Interviewer: The target is a thymidine kinase from a viral metagenome, possibly a single domain of it.

Target sequence: MLSLTLGCMFSGKTTALIQNKVEGVHMILDYDTSDATSYSISLLHSHDGDMVHCIKTKALMSIDISTADIISINEAQFFPDLVSFVQDALKQRKRVYVYGLDGDFQQKPFGDILSLIPFADSYTKLYARCVCGARAPFSKRTSTNTLQYAPHDTYRPSCRDCLTHV

Starting binder: MEEELKIAEKLLKIAKKAAKFADGEAKKQLEEIINDLEYFLENPDEAIEKGKEALEEQIKFFRMVLEMVINKLPGPIKKILKRALRRLQ

The predicted pose of the binder on its target:
């Protein structure tokens, strides 16, 4: 089973991950934005203050999943080995939940997460709230940086009107 | 909840023994597990507040990651520590 939860920054994807009640050994994988060269044990925080233990990694295929029943992948758009890992996990009959950005700050596809849609049993797109009050499906970068990979940059959720308004 | 805390104490003991035989990244990962388990055991009010179900999930997580790191250890000590993990049930 493969389930995708997509959406812009601040759309509640991390809360959805933490609130997903599953039975069995649940492995939570989060993309490591630090300089670490191997996985580490950490905490994943939601906006609501909930916490769960997770594994921070830069490479999904480096993680031994043999003891896990359920695998959740946070910030999945950042993993270059996402598709290979998900296919391998499904062959091992793991239940896989994928969470991440469908589009970057320029509304271009972000990583390989969208390529999983044909293999998914289900997918959902979440929305945030724009400063104007409208539903916000987009991540607006507030800096002038043009690099797609900028996990430490500044962002706001945006509706289409506020995205194109200058 | 006392059963889960006793399991956590046993996991901590196994993790500390594993750290004596580990080096490099495996030792670092074991130290992270040890620090998290010590914090968990030293702050039982936080664990109690979250309830039994949340506590059981945390124990399952610690057991899983400890086994992952133990699998990196040399064969003799790996076998001993994996047997100890299985007995925790």
């Amino acid at each position: 089973m493969l389930s995708l939860t997509l959406g812009c920054m601040f759309s509640g994807k991390t809360t959805a991950l933490i609130q997903n009640k599953v039975e069995g050994v649940h492995m939570i994988l989060d993309y490591d934005t630090s300089d670490a060269t191997s996985y580490s044990i950490s905490l994943l925080h939601s906006h609501d203050g909930d916490m769960v233990h997770c594994i921070k990694t830069k490479a999904l295929m480096s993680i031994d999943i043999s003891t896990a029943d359920i695998i959740s992948i946070n910030e999945a758009q950042f993993f270059p080995d996402l598709v290979s890992f998900v296919q391998d996990a499904l062959k091992q009959r793991k239940r896989v939940y994928v969470y991440g950005l469908d589009g970057d700050f320029q509304q271009k596809p972000f990583g390989d997460i969208l390529s999983l849609i044909p293999f998914a049993d289900s997918y959902t797109k979440l929305y945030a709230r724009c400063v104007c009050g409208a539903r916000a499906p987009f991540s607006k970068r507030t800096s002038t940086n043009t690099l797609q990979y900028a996990p430490h940059d500044t962002y706001r959720p945006s509706c289409r009107d506020c995205l194109t308004h200058v | 909840m006392e059963e889960e805390l006793k399991i956590a104490e046993k996991l901590l003991k196994i993790a500390k023994k594993a750290a004596k035989f580990a080096d490099g990244e495996a030792k670092k990962q074991l130290e992270e597990i040890i620090n998290d388990l010590e914090y968990f055991l030293e702050n039982p009010d936080e664990a109690i507040e979250k309830g039994k179900e949340a506590l059981e999930e945390q124990i399952k997580f610690f057991r899983m990651v400890l086994e992952m790191v133990i699998n990196k250890l040399p064969g003799p000590i790996k076998k001993i520590l994996k047997r100890a993990l299985r007995r925790l049930q």

Designer: All the structures and binding effects we discuss are computed predictions, not measurements.

Interviewer: Take alanine 84 to lysine, in the binder's helix 5. The alanine has no lasting contact with the target. Would you keep this variant or drop it?

Designer: Keep it; predicted binding improves, so it becomes the baseline. Lys84 doesn't engage the target either. Binder Lys72 gains a hydrogen bond to target Tyr39, but the contacts don't explain how the edit brings that about.

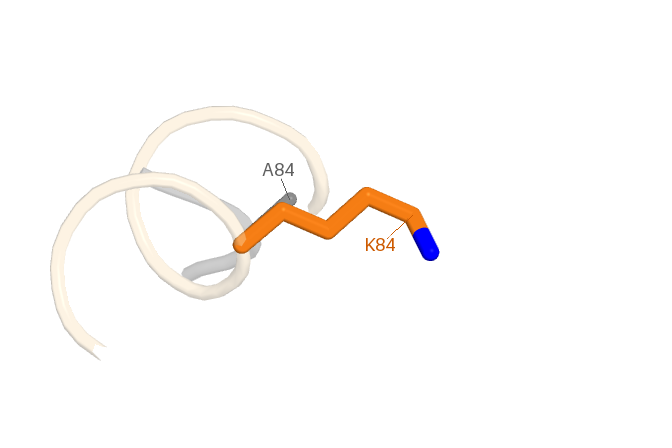
Alanine 84 to lysine, with no target residue near enough to draw; close-ups show old side chains in gray, new ones in orange and target residues in blue. The close-ups each come from a single predicted structure, whose polar contacts are dashed; the discussion ignores those that don't recur across predictions.

Interviewer: Now aspartate 36 to asparagine with valine 65 to isoleucine. Asp36, in helix 2, grazes target Ile41 and His53, while Val65, in helix 4, rests against target Ile41 and Ile55. Would swapping the baseline for this variant improve our binder?

Designer: No, it's a predicted setback. Both new residues keep the same neighbours, but binder Gln29 and Lys72 lose hydrogen bonds to target Tyr39, and binder Glu32 stops packing against target Ile41. The larger isoleucine may nudge the surfaces apart, though either edit could be responsible.

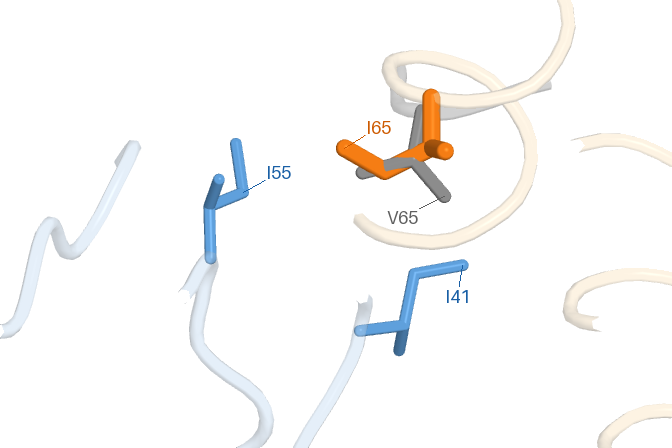
Valine 65 to isoleucine, with target Ile41 and Ile55.

Interviewer: Consider glutamine 29 to serine with lysine 60 to histidine. Gln29, in helix 2, lies against target Tyr39 and hydrogen-bonds to it, backbone included. Lys60, in helix 4, just brushes target Gly24. True or false: this pair weakens binding.

Designer: True, by a large predicted margin, so we discard it. The variant has no dependable placement on the target. Serine is probably too short to reproduce glutamine's bonds, but the histidine may contribute too.

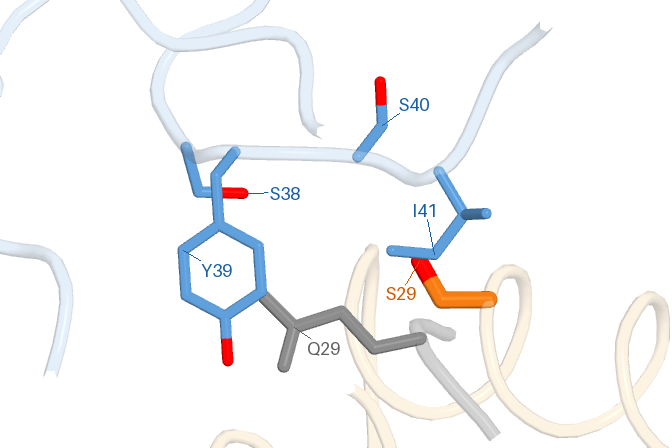
Glutamine 29 to serine, with target Ser38, Tyr39, Ser40 and Ile41.

Interviewer: In helix 4, Glu57 skims target Val22 and Asn71 skims target Asp64. Your verdict on glutamate 57 to arginine with asparagine 71 to lysine?

Designer: Beneficial, as modelled, and both edits join the baseline. Lys71 forms a salt bridge with target Asp64 and a hydrogen bond to target Ser66. Arg57 sits near target Lys21, a potentially repulsive pairing, and binder Glu67 loosens its contact with target Thr67. A long, positive side chain reaching an acidic one is the likelier source of the gain, but neither edit appears alone.

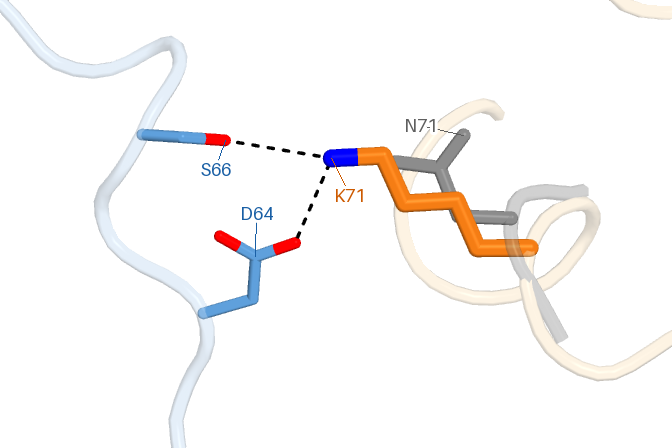
Asparagine 71 to lysine, with target Asp64 and Ser66.

Interviewer: On the same helix, Met64 nestles against target Val25 and Met27, and Glu67 lightly touches target Thr67. Keep or drop methionine 64 to tryptophan with glutamate 67 to glycine?

Designer: Drop it; predicted binding suffers badly, and the complex has no reliable arrangement. Rigid, bulky tryptophan may not fit where flexible methionine does. Glycine also tends to destabilize helices, so either edit could do the damage.

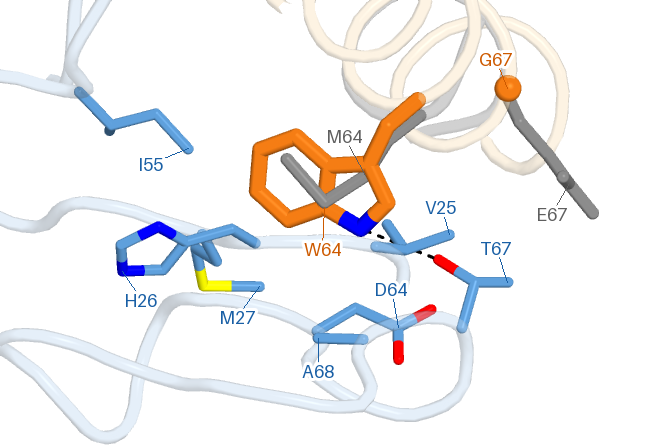
Methionine 64 to tryptophan and glutamate 67 to glycine, with target residues including Val25, Met27 and Thr67.

Interviewer: Binder Asp36 still only grazes target Ile41 and His53. Would aspartate 36 to histidine improve on the baseline?

Designer: Yes, an improvement is predicted, and we carry it forward. His36 hydrogen-bonds to the backbone of target Ile41 and to target His53, and lies against both, as well as Ser42 and Leu43. Its ring offers a flat packing surface along with polar nitrogens. That apparently suits these strands, which the smaller aspartate and asparagine hardly reach.

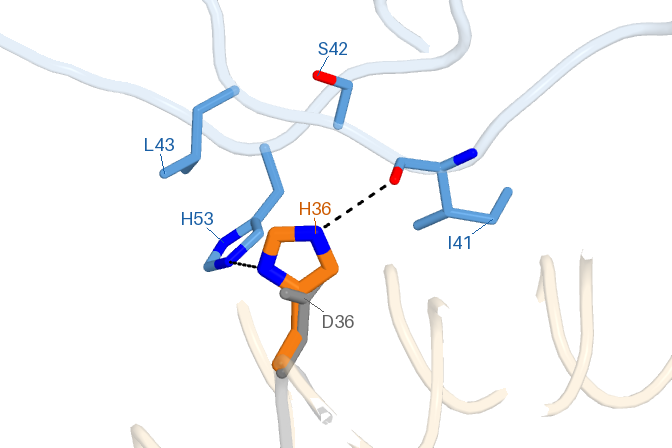
Aspartate 36 to histidine, with target Ile41, Ser42, Leu43 and His53.

Interviewer: Lys79, in the binder's helix 5, makes no persistent target contact. True or false: lysine 79 to arginine makes a weaker binder.

Designer: False; predicted binding barely shifts, and the baseline stands. Arginine keeps the positive charge and likewise finds no partner on the target.

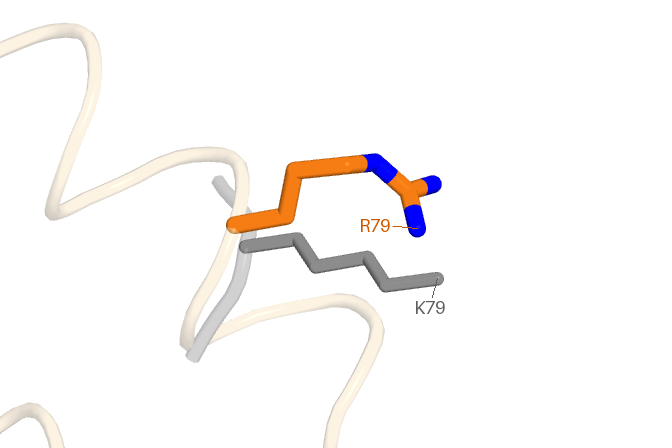
Lysine 79 to arginine, with no target residue close enough to show.

Interviewer: Binder Leu30 follows Gln29 in helix 2 but has no stable contact with the target. Verdict on leucine 30 to alanine?

Designer: Neutral in the predictions, so leucine stays. Ala30 is also out of contact. Neighbouring side chains on a helix point in different directions, which may be why trimming this one matters so little.

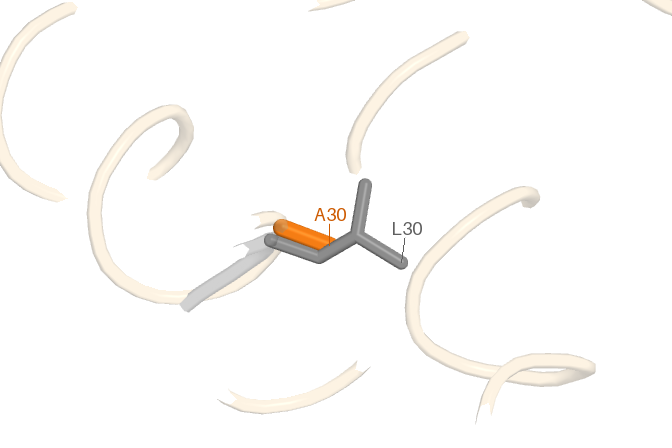
Leucine 30 to alanine, with no target residue in drawing range.

Interviewer: Would you keep or drop alanine 19 to lysine? The alanine is in helix 1, with no regular target contact.

Designer: Either way; expected binding hardly moves, and we retain the alanine. Lys19 gains no partner. The same substitution helps at position 84, so that result is no general argument for adding lysines.

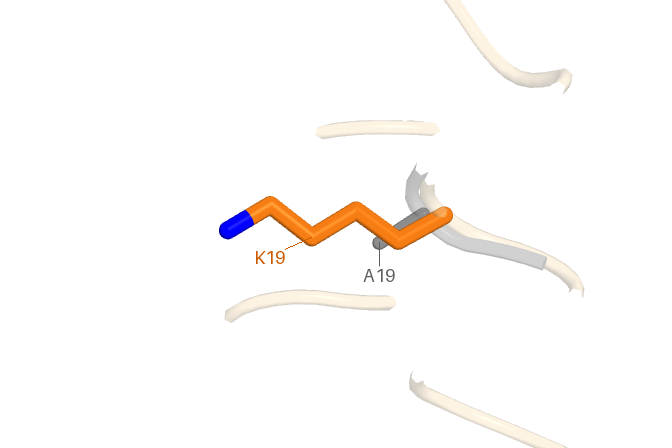
Alanine 19 to lysine, with no target residue nearby to display.

Interviewer: Binder Phe61, in helix 4, presses against target Ile41, His53, Cys54 and Ile55. Would switching to phenylalanine 61 to leucine be an upgrade?

Designer: No, it's a major predicted setback, and we leave it behind. The binder shifts, with Leu61 only brushing target Val25, His26, Met51 and His53. Binder Gln29, Ile33 and His36 pick up contacts with target Ser40, Leu43 and Leu44, respectively. However, Gln29 loses its packing and backbone bond with target Tyr39, and binder Glu25 leaves target Ser38. Leucine is hydrophobic too, but it seems to lack the broad face that seats the binder.

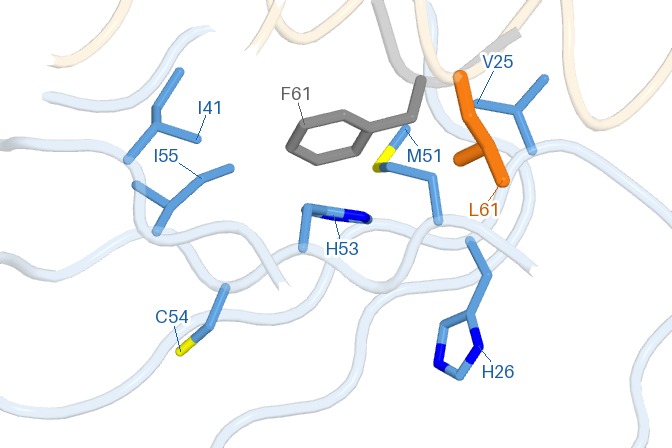
Phenylalanine 61 to leucine, with target Val25, His26, Ile41, Met51, His53, Cys54 and Ile55.

Interviewer: Neither Glu3 in helix 1 nor Glu31 in helix 2 holds a contact with the target. True or false: glutamate 3 to lysine with glutamate 31 to lysine weakens binding.

Designer: False; computed binding is about the same, so the baseline is unchanged. Neither lysine engages the target. Reversing charges seems to do little without a partner in reach.

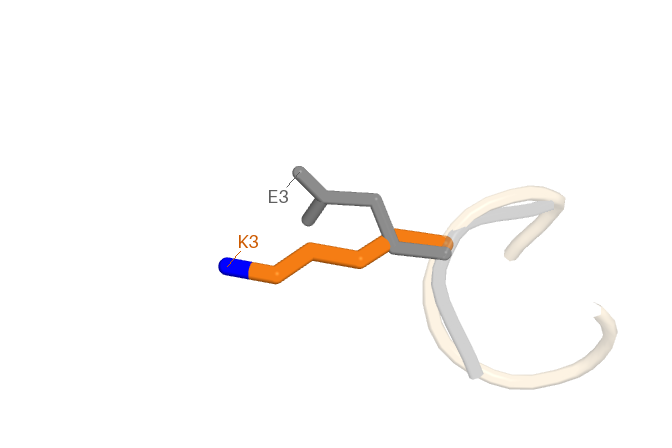
Glutamate 3 to lysine, with no target residue near enough to appear.

Interviewer: Binder Glu67 has just that glancing contact with target Thr67. Verdict on glutamate 67 to aspartate?

Designer: Neutral, by prediction, and glutamate remains. Asp67 carries the same charge and makes the same faint contact. Side-chain length seems unimportant between these two, though that doesn't clear the earlier glycine.

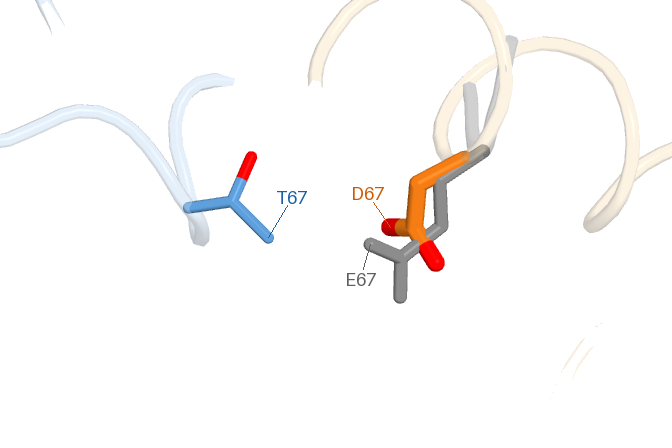
Glutamate 67 to aspartate on the binder, with the target's Thr67.

Interviewer: What about phenylalanine 61 to methionine? The ring covers target Ile41, His53, Cys54 and Ile55. Keep or drop?

Designer: Drop it; modelled binding suffers severely, and the binder's position becomes uncertain. Together with the leucine result, this suggests the site needs the size and flat shape of an aromatic ring, beyond hydrophobicity alone.

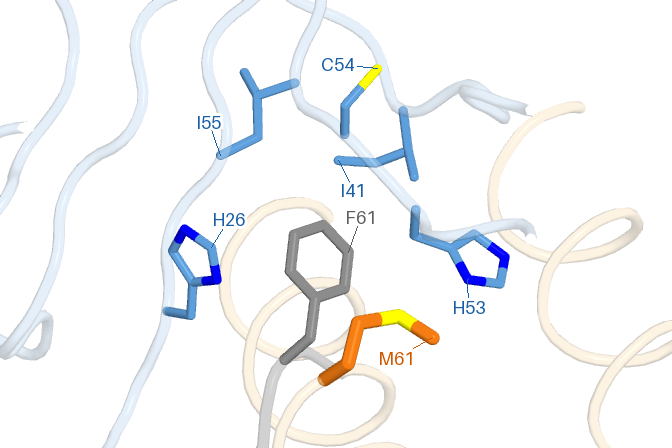
Phenylalanine 61 to methionine, with target His26, Ile41, His53, Cys54 and Ile55.

Interviewer: Binder Glu32 lies against target Ser40 and hydrogen-bonds to the backbone of target Ile41. Binder Met64 now contacts target Val25, Met27 and Ala68. Would glutamate 32 to tyrosine with methionine 64 to phenylalanine beat the baseline?

Designer: No, it's predicted to be far worse, so neither edit stays. No trustworthy docking emerges. Tyrosine may forfeit the backbone bond, and phenylalanine may crowd methionine's spot. Both variants with a ring at 64 fare badly, but each carries another edit, so that remains a suspicion.

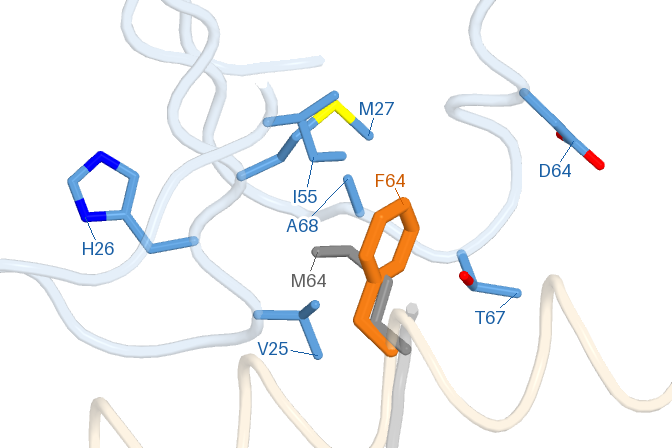
Methionine 64 to phenylalanine, with target residues including Val25, Met27 and Ala68.

Interviewer: Binder Ile33, in helix 2, leans on target Ile41. True or false: isoleucine 33 to arginine weakens binding.

Designer: True, it's predicted to become much weaker, and isoleucine stays. The variant has no convincing bound position. Arginine probably puts a long, charged side chain where a compact hydrophobic one fits, and burying an unpaired charge is costly.

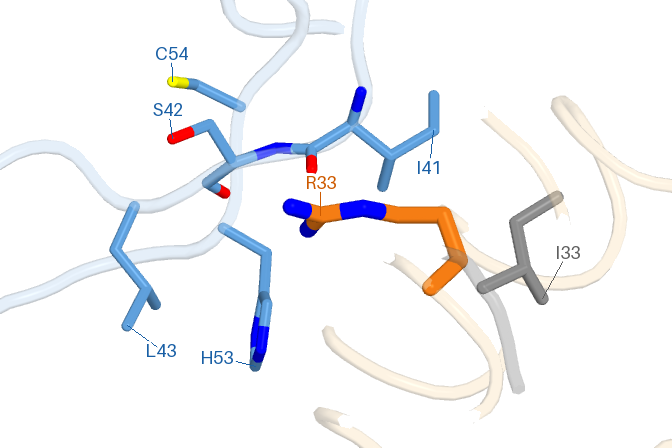
Isoleucine 33 to arginine, overlaid on the earlier design's pose, with target Ile41, Ser42, Leu43, His53 and Cys54.

Interviewer: Which design comes out best?

Designer: The one combining alanine 84 to lysine, glutamate 57 to arginine, asparagine 71 to lysine and aspartate 36 to histidine. Its predicted binding is far better than the starting binder's, and its interface is modelled with confidence.

Final binder: MEEELKIAEKLLKIAKKAAKFADGEAKKQLEEIINHLEYFLENPDEAIEKGKEALERQIKFFRMVLEMVIKKLPGPIKKILKRKLRRLQ

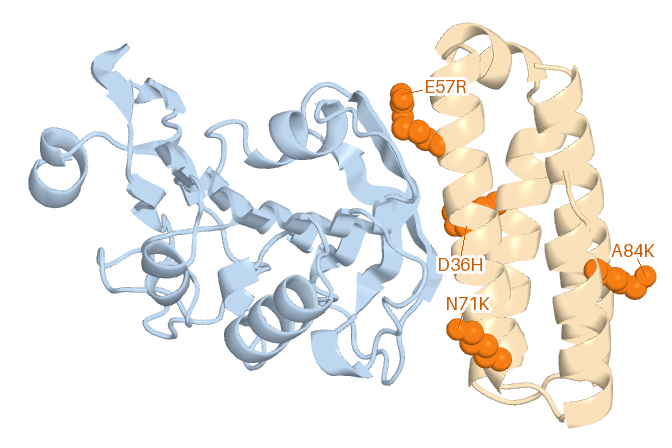
The whole final complex, with the target in pale blue, the binder in pale orange and side chains that differ from the start as orange spheres.

Interviewer: So what does this target want from a binder?

Designer: The predictions favor hydrophobic cover from helices 2 and 4 over the target strands bearing Met27, Ile41, His53 and Ile55. The clearest preferences on the binder are phenylalanine at 61, nonpolar isoleucine at 33, and histidine at 36, which both packs and hydrogen-bonds. Binder Met64, Val65 and Met68 extend that cover, and Phe62 meets target His53, though none is tested alone.

Around this centre, they favor polar side chains long enough to reach a partner: binder Gln29 and Lys72 for target Tyr39, Glu32 for the target's Ile41 backbone, and Lys71 for target Asp64 and Ser66.

They argue against leucine or methionine at 61 and arginine at 33. More tentatively, since these edits come in pairs, avoid rings at 32 or 64, serine at 29, extra bulk at 65 and glycine at 67. Edits away from the interface mostly leave predicted binding unchanged, with Lys84 the unexplained exception.